# Substitutions in an antibody Fv directed at a VapC family toxin

A lysine just past the end of a helix marked this site, where both antibody chains met it. The target was a type II toxin-antitoxin system VapC family toxin from Sphingobacteriaceae, and the binder was an Fv with heavy (HC) and light (LC) chains, each numbered sequentially. All structures were modelled, so every effect on binding is a prediction rather than a measurement.

Target sequence: MKILLDAHTLIWFTEGDAKLSFNAKTEIAKDENQRFISIASLWEIVIKTSIGKLELNQSIIDVKTVLDVNNISLLGINFNHLSILLNLPQHHKDPFDRLIISQAISENLTIISSDQHFSAYPVPVIW

Starting design: VH: EVQLVQSGAEVKKPGESLKISCKGSGYTFTGSQIGWVRQMPGKGLEWMGYIFAGALKTRYSEKFKVQVTISADKSISTAYLQWSSLKASDTAMYYCARMDTHGIDVSGYDVWGQGTLVTVSS VL: DIVMTQTPLSLSVTPGQPASISCRSSQSLTHEDGYILLHWYLQKPGQSPQLLIYEGSNRFSGVPDRFSGSGSGTDFTLKISRVEAEDVGVYYCMQLNSETVTFGQGTKVEIK

Computed backbone of the complex, before any changes:
Amino acid sequence: MKILLDAHTLIWFTEGDAKLSFNAKTEIAKDENQRFISIASLWEIVIKTSIGKLELNQSIIDVKTVLDVNNISLLGINFNHLSILLNLPQHHKDPFDRLIISQAISENLTIISSDQHFSAYPVPVIW
Amino acid sequence: EVQLVQSGAEVKKPGESLKISCKGSGYTFTGSQIGWVRQMPGKGLEWMGYIFAGALKTRYSEKFKVQVTISADKSISTAYLQWSSLKASDTAMYYCARMDTHGIDVSGYDVWGQGTLVTVSS
Amino acid sequence: DIVMTQTPLSLSVTPGQPASISCRSSQSLTHEDGYILLHWYLQKPGQSPQLLIYEGSNRFSGVPDRFSGSGSGTDFTLKISRVEAEDVGVYYCMQLNSETVTFGQGTKVEIK
Repeated sequence: MKILLDAHTLIWFTEGDAKLSFNAKTEIAKDENQRFISIASLWEIVIKTSIGKLELNQSIIDVKTVLDVNNISLLGINFNHLSILLNLPQHHKDPFDRLIISQAISENLTIISSDQHFSAYPVPVIW
Repeated sequence: EVQLVQSGAEVKKPGESLKISCKGSGYTFTGSQIGWVRQMPGKGLEWMGYIFAGALKTRYSEKFKVQVTISADKSISTAYLQWSSLKASDTAMYYCARMDTHGIDVSGYDVWGQGTLVTVSS
Repeated sequence: DIVMTQTPLSLSVTPGQPASISCRSSQSLTHEDGYILLHWYLQKPGQSPQLLIYEGSNRFSGVPDRFSGSGSGTDFTLKISRVEAEDVGVYYCMQLNSETVTFGQGTKVEIK
């Protein structure tokens, strides 16, 4: 199964935060799953760190190492993603979430997220 | 239920040391920033400094930078505010407050302790 | 250091009437990425402060919709559309960046 972590899920997984659900932890740990994180989610993390909202034990450079060690592939943004985003219903305002929803639709990914707003879109969500 | 519970009221004399505590529960303590805020009698709120509970990094207000020490013990989910030598002008209410540093959506101090009244008089 | 200035410092309001509180900062609190680094708190008599509005305009969980925040740059406003008896207390704006935290001097709101 191809899974896409949102920014919160990545943070809680890498920092060992108890907010990560058992189901999410189990799916992320399955060897048969392909794990992805969007470049948009990393950009959101960088912004929130720069304004003092996030404090991680690891620098942003170390995030690349963490992704590699956990076999999490970085998903870039392409034109198909943006084409889907252009026509995406306005159920949700967050531009980062709207982009990762569009990527999940385009790439047939299952989103791992606690955010209930994703359920308004035609994407499978696990939590 | 996320809670911050502070140590009890203190009555001290000038020149004495003091260490007050702030214990967090109901959340992952190492995913928080704990700030300390002073409120002198009849006055407004003054930020003193904070500590990132995970990395144990501190920042201080310039006003309080040499007057207090902020620390934490991760093993008991507790942050501390400490004076080496109290002054009568340190008489105030002291609050701890936390910000979730593993969350992206909510920012600011969303959970506050009940306050610790410190009275310093000769 | 960032200076936060609130006006008015005291406000006496008839129940059911609107109230408006201004907060001005010495530096822009709009980050280059568009994020607002300004938050609003209420301290009711005898209580700890409580978060009302975060990041300029977002109501915190459980905060009634009669509270709203607006503004950008250096000028911010908290509005209460209809003041109720439980809204009495001191209102503070607060900036929080990666280095420091600063409160305004407070606005005392009373019912007349």

At the start, that lysine, target K53, formed a salt bridge with LC E55 and hydrogen bonds with the CDR-H3 backbone. CDR-L1 covered target I47 and I51, while the heavy chain reached target D17, K19 and E55. Each mutant was built from the running best and compared with it.

## HC M99E

The CDR-H3 substitution HC M99E decreased predicted affinity and was not kept. The methionine had only grazed target G52 and K53, and the mutant could not be placed reliably. The nearby lysine was apparently not enough to make a negative charge favorable here.

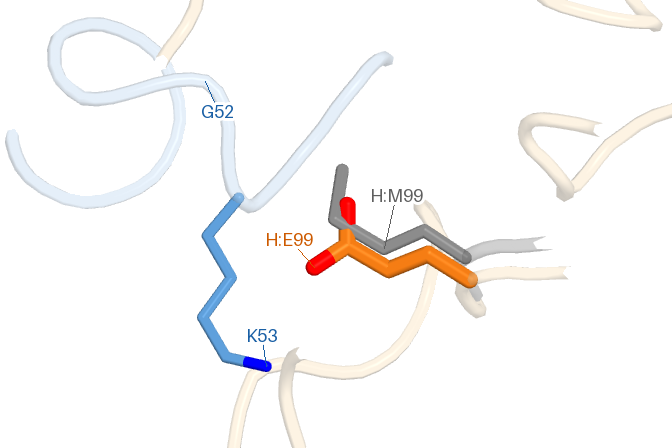
HC M99E beside target G52 and K53, with the old side chain in gray, the new one in orange and target residues in blue. Only one of the repeated predictions is pictured each time, with dashes for its possible hydrogen bonds; the discussion ignores those that don't recur across predictions.

## LC Y35L

With LC Y35L in CDR-L1, the modelled interface deteriorated sharply, so the tyrosine stayed. Its ring had lain against target I47, K48 and I51. The mutant's pose was uncertain, but leucine probably lacked the reach and flat surface to cover this stretch of helix.

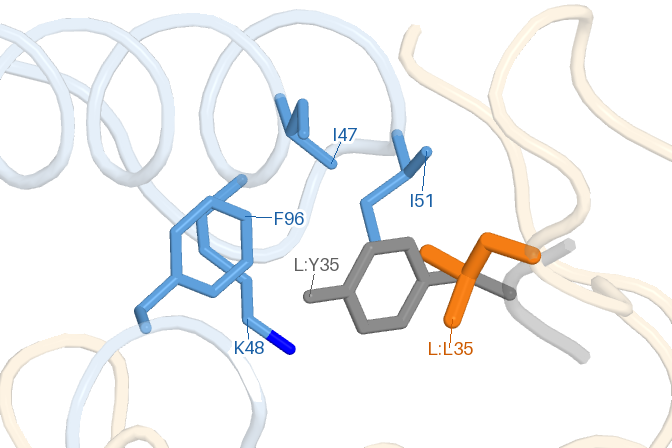
LC Y35L with target I47, K48, I51 and F96.

## HC T101R and HC D105Y

Together, HC T101R and HC D105Y were expected to reduce affinity greatly, and both were dropped. The original CDR-H3 residues had hydrogen-bonded through their backbones, HC T101 to target E55 and HC D105 to target K53. Larger side chains may have displaced the loop, although no dependable pose emerged and neither substitution was tested alone.

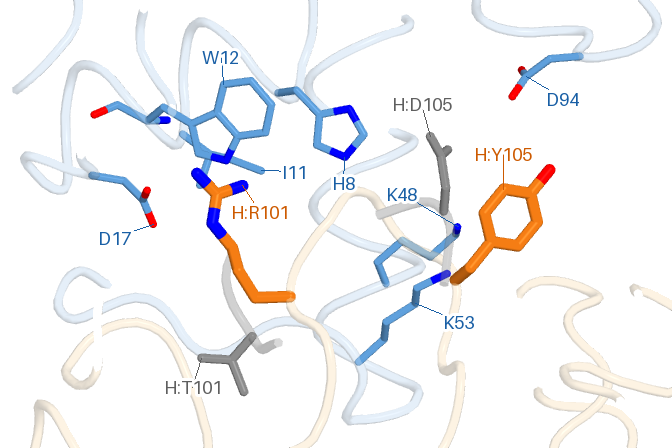
HC T101R and HC D105Y, overlaid on the earlier pose, with target H8, I11, W12, D17, K48, K53 and D94.

## HC F52K and HC D105S

Pairing HC F52K with HC D105S caused a large decrease in predicted affinity, leaving the start as the running best. HC F52, in CDR-H2, had rested on target E55, and the HC D105 backbone had bonded to target K53. Loss of the ring, or of an acid near that lysine, could have contributed, but the mutant's placement was too uncertain to tell.

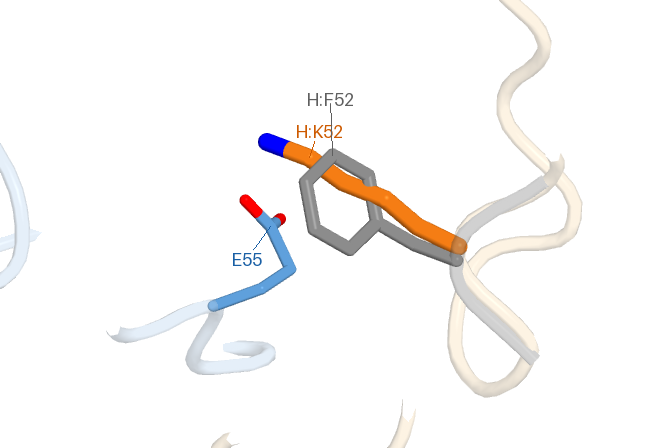
HC F52K, overlaid on the earlier pose, with target E55.

## HC T28K and LC Y35D

For HC T28K with LC Y35D, the modelled interface deteriorated severely, and neither was retained. HC T28, in CDR-H1, had hydrogen-bonded to target D17 and the target A18 backbone, while LC Y35 had covered target I47 and I51. No reliable pose was found. A short acid would plausibly suit those isoleucines poorly, though its share of the loss was unresolved.

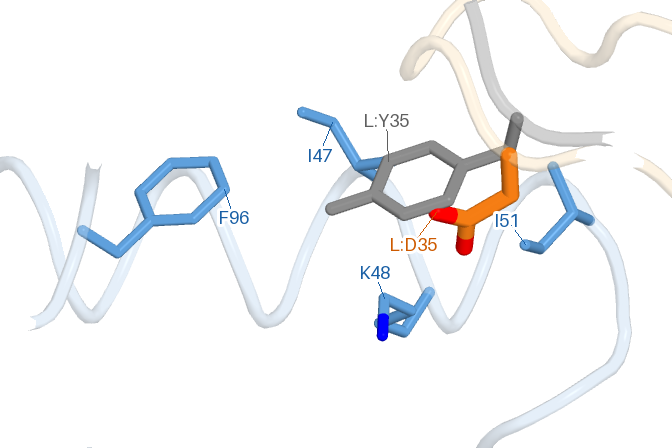
LC Y35D, overlaid on the earlier pose, with target I47, K48, I51 and F96.

## HC V106T and LC S98E

The mutant carrying HC V106T and LC S98E was expected to reduce affinity substantially and was set aside. HC V106, in CDR-H3, had only brushed target K53, as LC S98, in CDR-L3, had brushed target S50, I51 and G52. These marginal contacts did not explain the loss, and the mutant had no trustworthy pose.

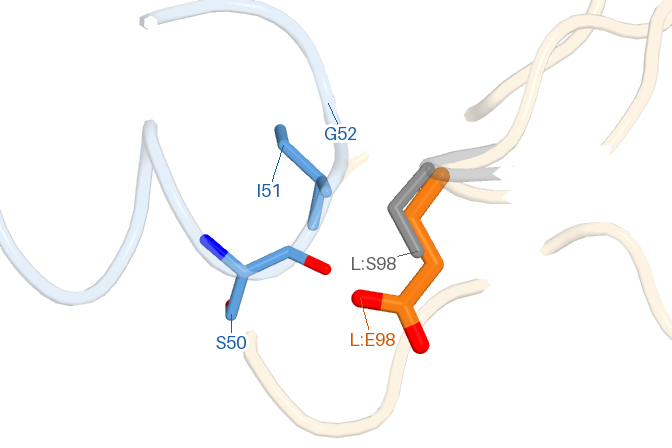
LC S98E near target S50, I51 and G52.

## HC I104R and LC D33F

When HC I104R and LC D33F were introduced, predicted affinity increased, and this mutant became the running best. In CDR-H3, HC I104 had packed against target H8, E44, K48 and L54. Arginine still touched target H8 but also formed salt bridges with target D6 and D115 and a hydrogen bond with target S114. In CDR-L1, LC D33 had met only target I47, whereas phenylalanine added target W43 and F96.

Matching a cation to acids and a ring to nonpolar residues probably outweighed the hydrogen bonds lost from HC H102 to target D17 and from HC D105 to target K53. The individual contributions were not separated.

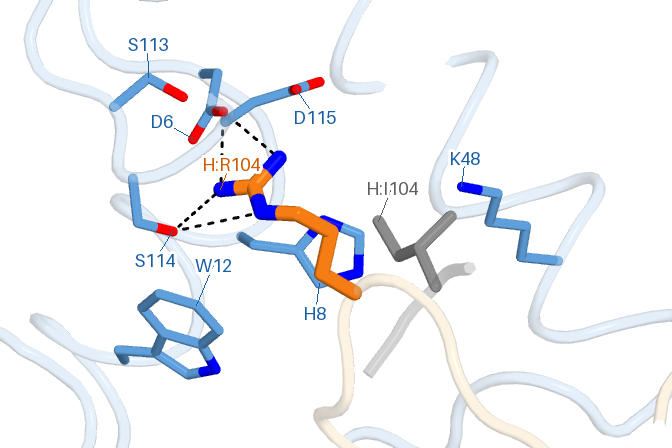
HC I104R with target D6, H8, W12, K48, S113, S114 and D115.

## HC T101Y

HC T101Y decreased predicted affinity and was not carried forward. Tyrosine spread across target K53, L54 and E55, but the threonine's backbone hydrogen bond to target E55 disappeared, as did a bond from HC H102 to that residue's backbone. As may have happened with arginine here, added bulk seemed to disturb close backbone pairing.

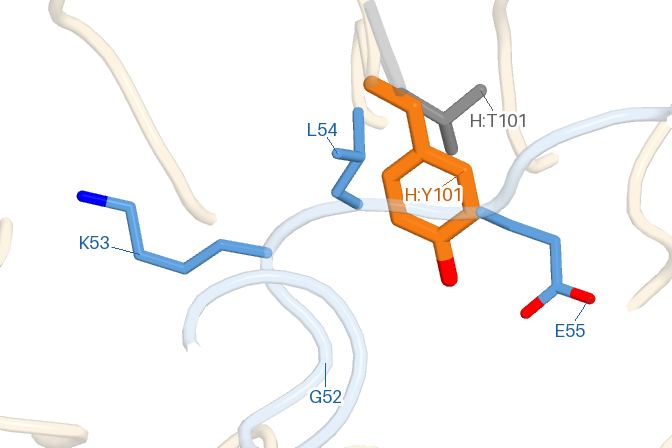
HC T101Y alongside target G52, K53, L54 and E55.

## HC D100W

After HC D100W in CDR-H3, the modelled interface deteriorated markedly, so the aspartate remained. It had formed a salt bridge with target K19. Tryptophan could not supply that charge and may also have crowded the loop, although the mutant's position was poorly defined.

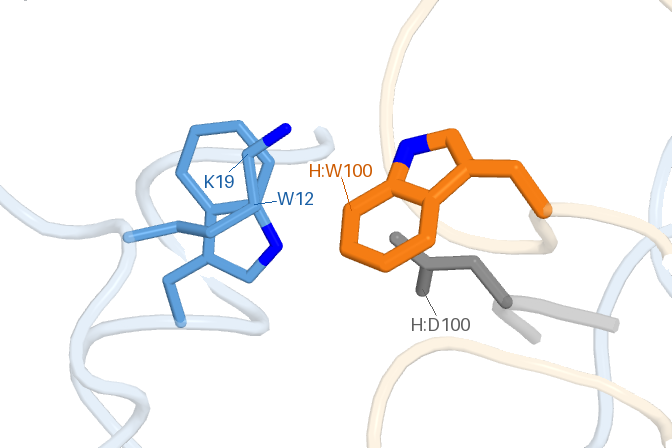
HC D100W with target W12 and K19.

## LC H31M and LC S98F

Combined, LC H31M and LC S98F were expected to reduce affinity greatly, and the running best stood. LC H31 had packed against target I51, and LC S98 had by now hydrogen-bonded to the target S50 backbone. Both replacements made only glancing contact. LC L37 also lost its packing against target I51, as did HC M99 and LC E55 against target K53, suggesting a wider loosening.

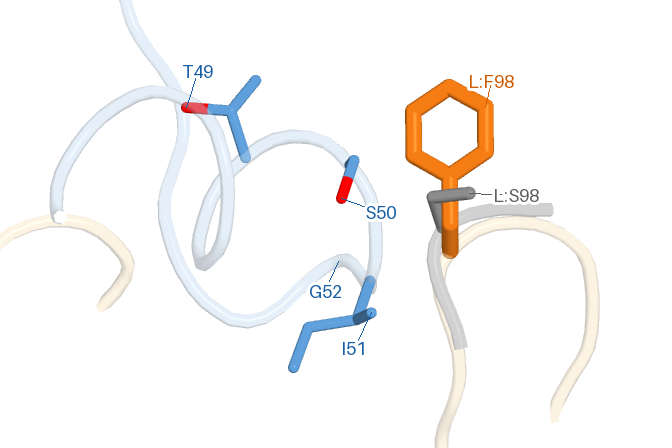
LC S98F near target T49, S50, I51 and G52.

## HC G103S

With HC G103S in CDR-H3, the modelled interface improved, giving a new running best. Serine kept the glycine's backbone hydrogen bond to target H8, and the differences lay elsewhere. HC H102 regained its bond to target D17 and HC D105 its bond to target K53, although LC Y35 and LC E55 stopped packing against that lysine. Serine, being less flexible than glycine, may have steadied the loop.

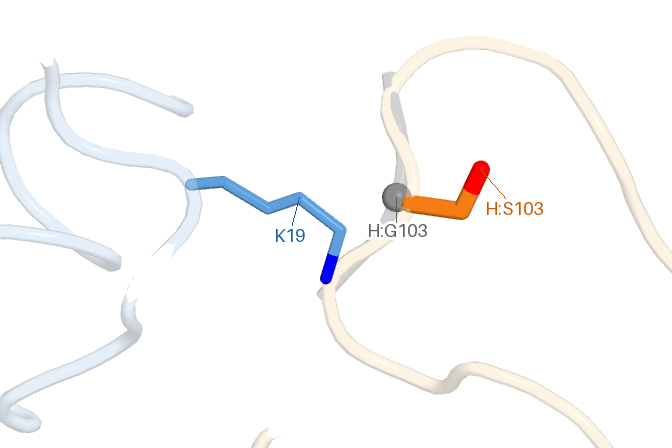
HC G103S shown with target K19.

## HC D100E and HC R104K

The charge-preserving pair HC D100E and HC R104K decreased predicted affinity steeply and was discarded. The respective salt bridges to target K19 and D6 survived. However, lysine lacked the arginine's hydrogen bond to target S114, and HC H102 lost contact with target D17. Side-chain length and shape therefore appeared to matter beyond charge, at one or both positions.

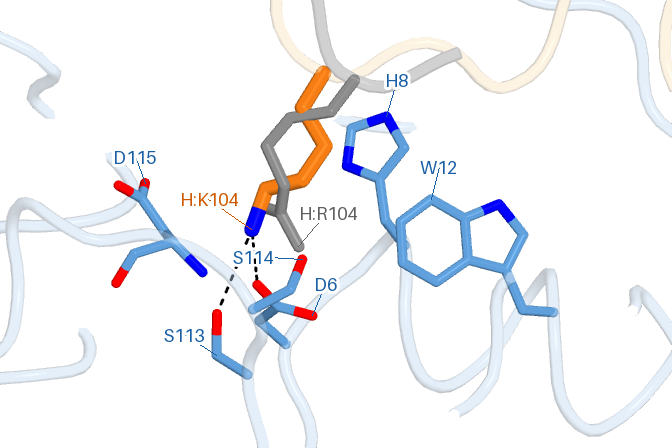
HC R104K with target D6, H8, W12, S113, S114 and D115.

## HC F52V and HC G54K

In CDR-H2, HC F52V with HC G54K was expected to reduce affinity, and neither was adopted. Where glycine had scarcely reached target N57, lysine packed against it and formed a salt bridge with target E15. Valine kept the phenylalanine's contact with target E55 but not with target L56. HC M99 also lost its packing against target K53, and HC H102 its bond to the target E55 backbone. These losses may have outweighed the new ion pair.

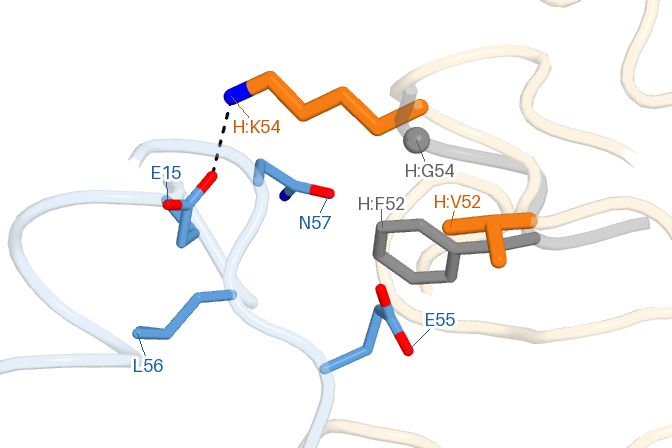
HC F52V and HC G54K with target E15, E55, L56 and N57.

## LC F33G and LC S98P

LC F33G and LC S98P left predicted affinity essentially unchanged, so the running best was retained. Glycine gave up the ring's contacts with target W43, I47 and F96. Proline exchanged the serine's bond to the target S50 backbone for packing against target I51, while LC E32 reached target I47 and LC Y35 reached target K53. Either these gains compensated or the ring had contributed little.

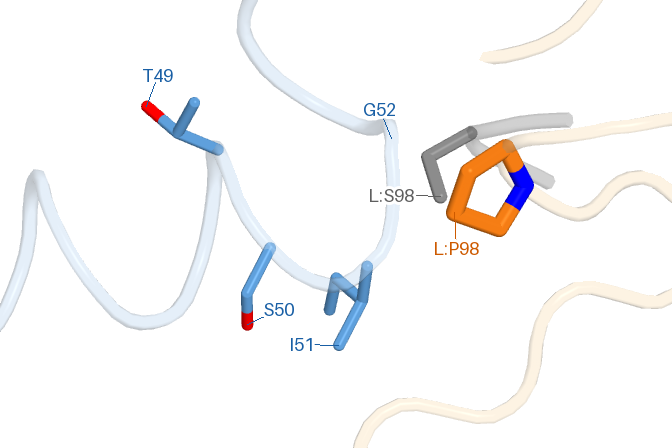
LC S98P near target T49, S50, I51 and G52.

## HC G31N and HC A55K

The substitutions HC G31N and HC A55K were expected to enhance affinity, and both joined the running best. The small original residues had only skimmed target D17 and N57, respectively. Asparagine, in CDR-H1, hydrogen-bonded to both and to the target E15 backbone. Lysine, in CDR-H2, formed a salt bridge with target E55, bonded to the target L56 backbone and lay against target N57.

Nearby, the HC T30 backbone gained a bond to target N57, while HC H102 lost contact with target D17 and met target L56. Longer polar side chains seemed to suit this polar edge, though neither was tested alone.

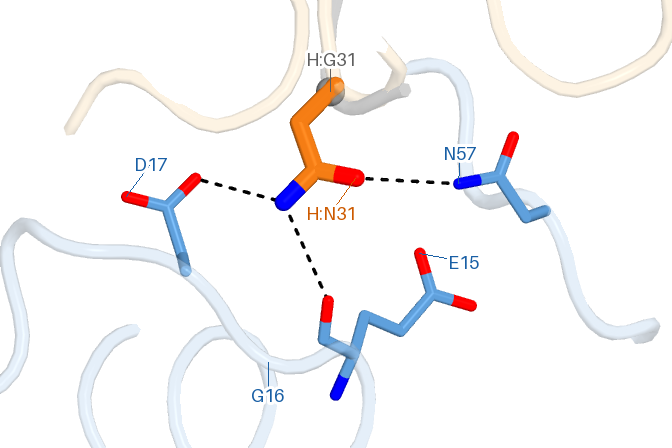
HC G31N with target E15, G16, D17 and N57.

## HC S103Y

With HC S103Y, predicted affinity decreased sharply, and the serine was kept. Its backbone had hydrogen-bonded to target H8 from the middle of CDR-H3. The mutant's pose was too uncertain to assign new contacts, but a position that accommodated glycine and serine probably had too little room for an aromatic ring.

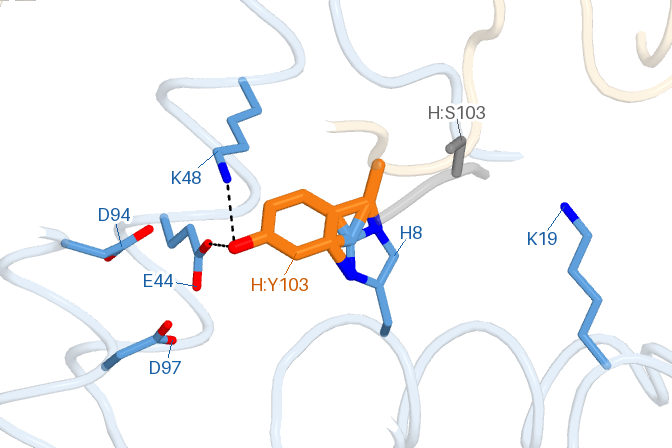
HC S103Y with target H8, K19, E44, K48, D94 and D97.

## The resulting design

The best design overall carried HC G31N, HC A55K, HC G103S, HC I104R and LC D33F. Its predicted affinity was far higher than that of the start, and its interface was modelled with confidence.

Final design: VH: EVQLVQSGAEVKKPGESLKISCKGSGYTFTNSQIGWVRQMPGKGLEWMGYIFAGKLKTRYSEKFKVQVTISADKSISTAYLQWSSLKASDTAMYYCARMDTHSRDVSGYDVWGQGTLVTVSS VL: DIVMTQTPLSLSVTPGQPASISCRSSQSLTHEFGYILLHWYLQKPGQSPQLLIYEGSNRFSGVPDRFSGSGSGTDFTLKISRVEAEDVGVYYCMQLNSETVTFGQGTKVEIK

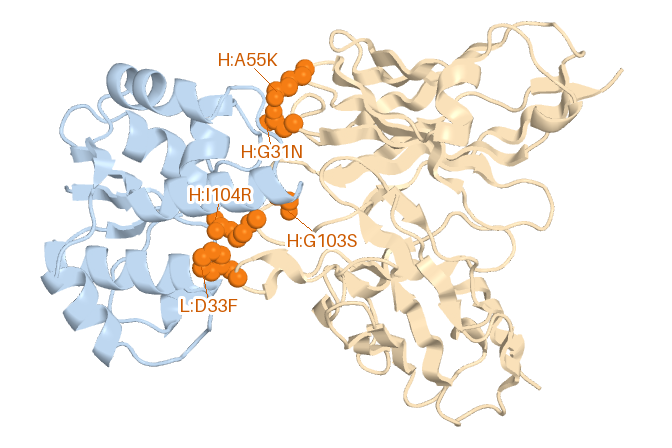
The whole final complex, with the target in pale blue, the binder in pale orange and side chains that differ from the start as orange spheres.

## What the predictions favored at this site

The predictions favored a closely fitted CDR-H3, with aspartate at HC 100 facing target K19 and arginine at HC 104 reaching target D6, S114 and D115. Between them, compact residues did best: threonine at HC 101, paired with the target E55 backbone, and serine at HC 103. At the polar edge, asparagine at HC 31 and lysine at HC 55 were favored as a pair.

The helix bearing target I47 and I51 was best covered by tyrosine at LC 35, supported by LC H31 and LC L37. Phenylalanine at LC 33 extended this cover but was dispensable when LC 98 became proline.

The models argued against bulky aromatics at HC 100, 101 and 103, glutamate at HC 99, and smaller residues at LC 35. Mutants replacing HC F52 or HC D105 also fared worse, though always alongside another substitution. Neither preserving charges nor adding a salt bridge was enough to protect predicted affinity when neighboring packing and hydrogen bonds were lost.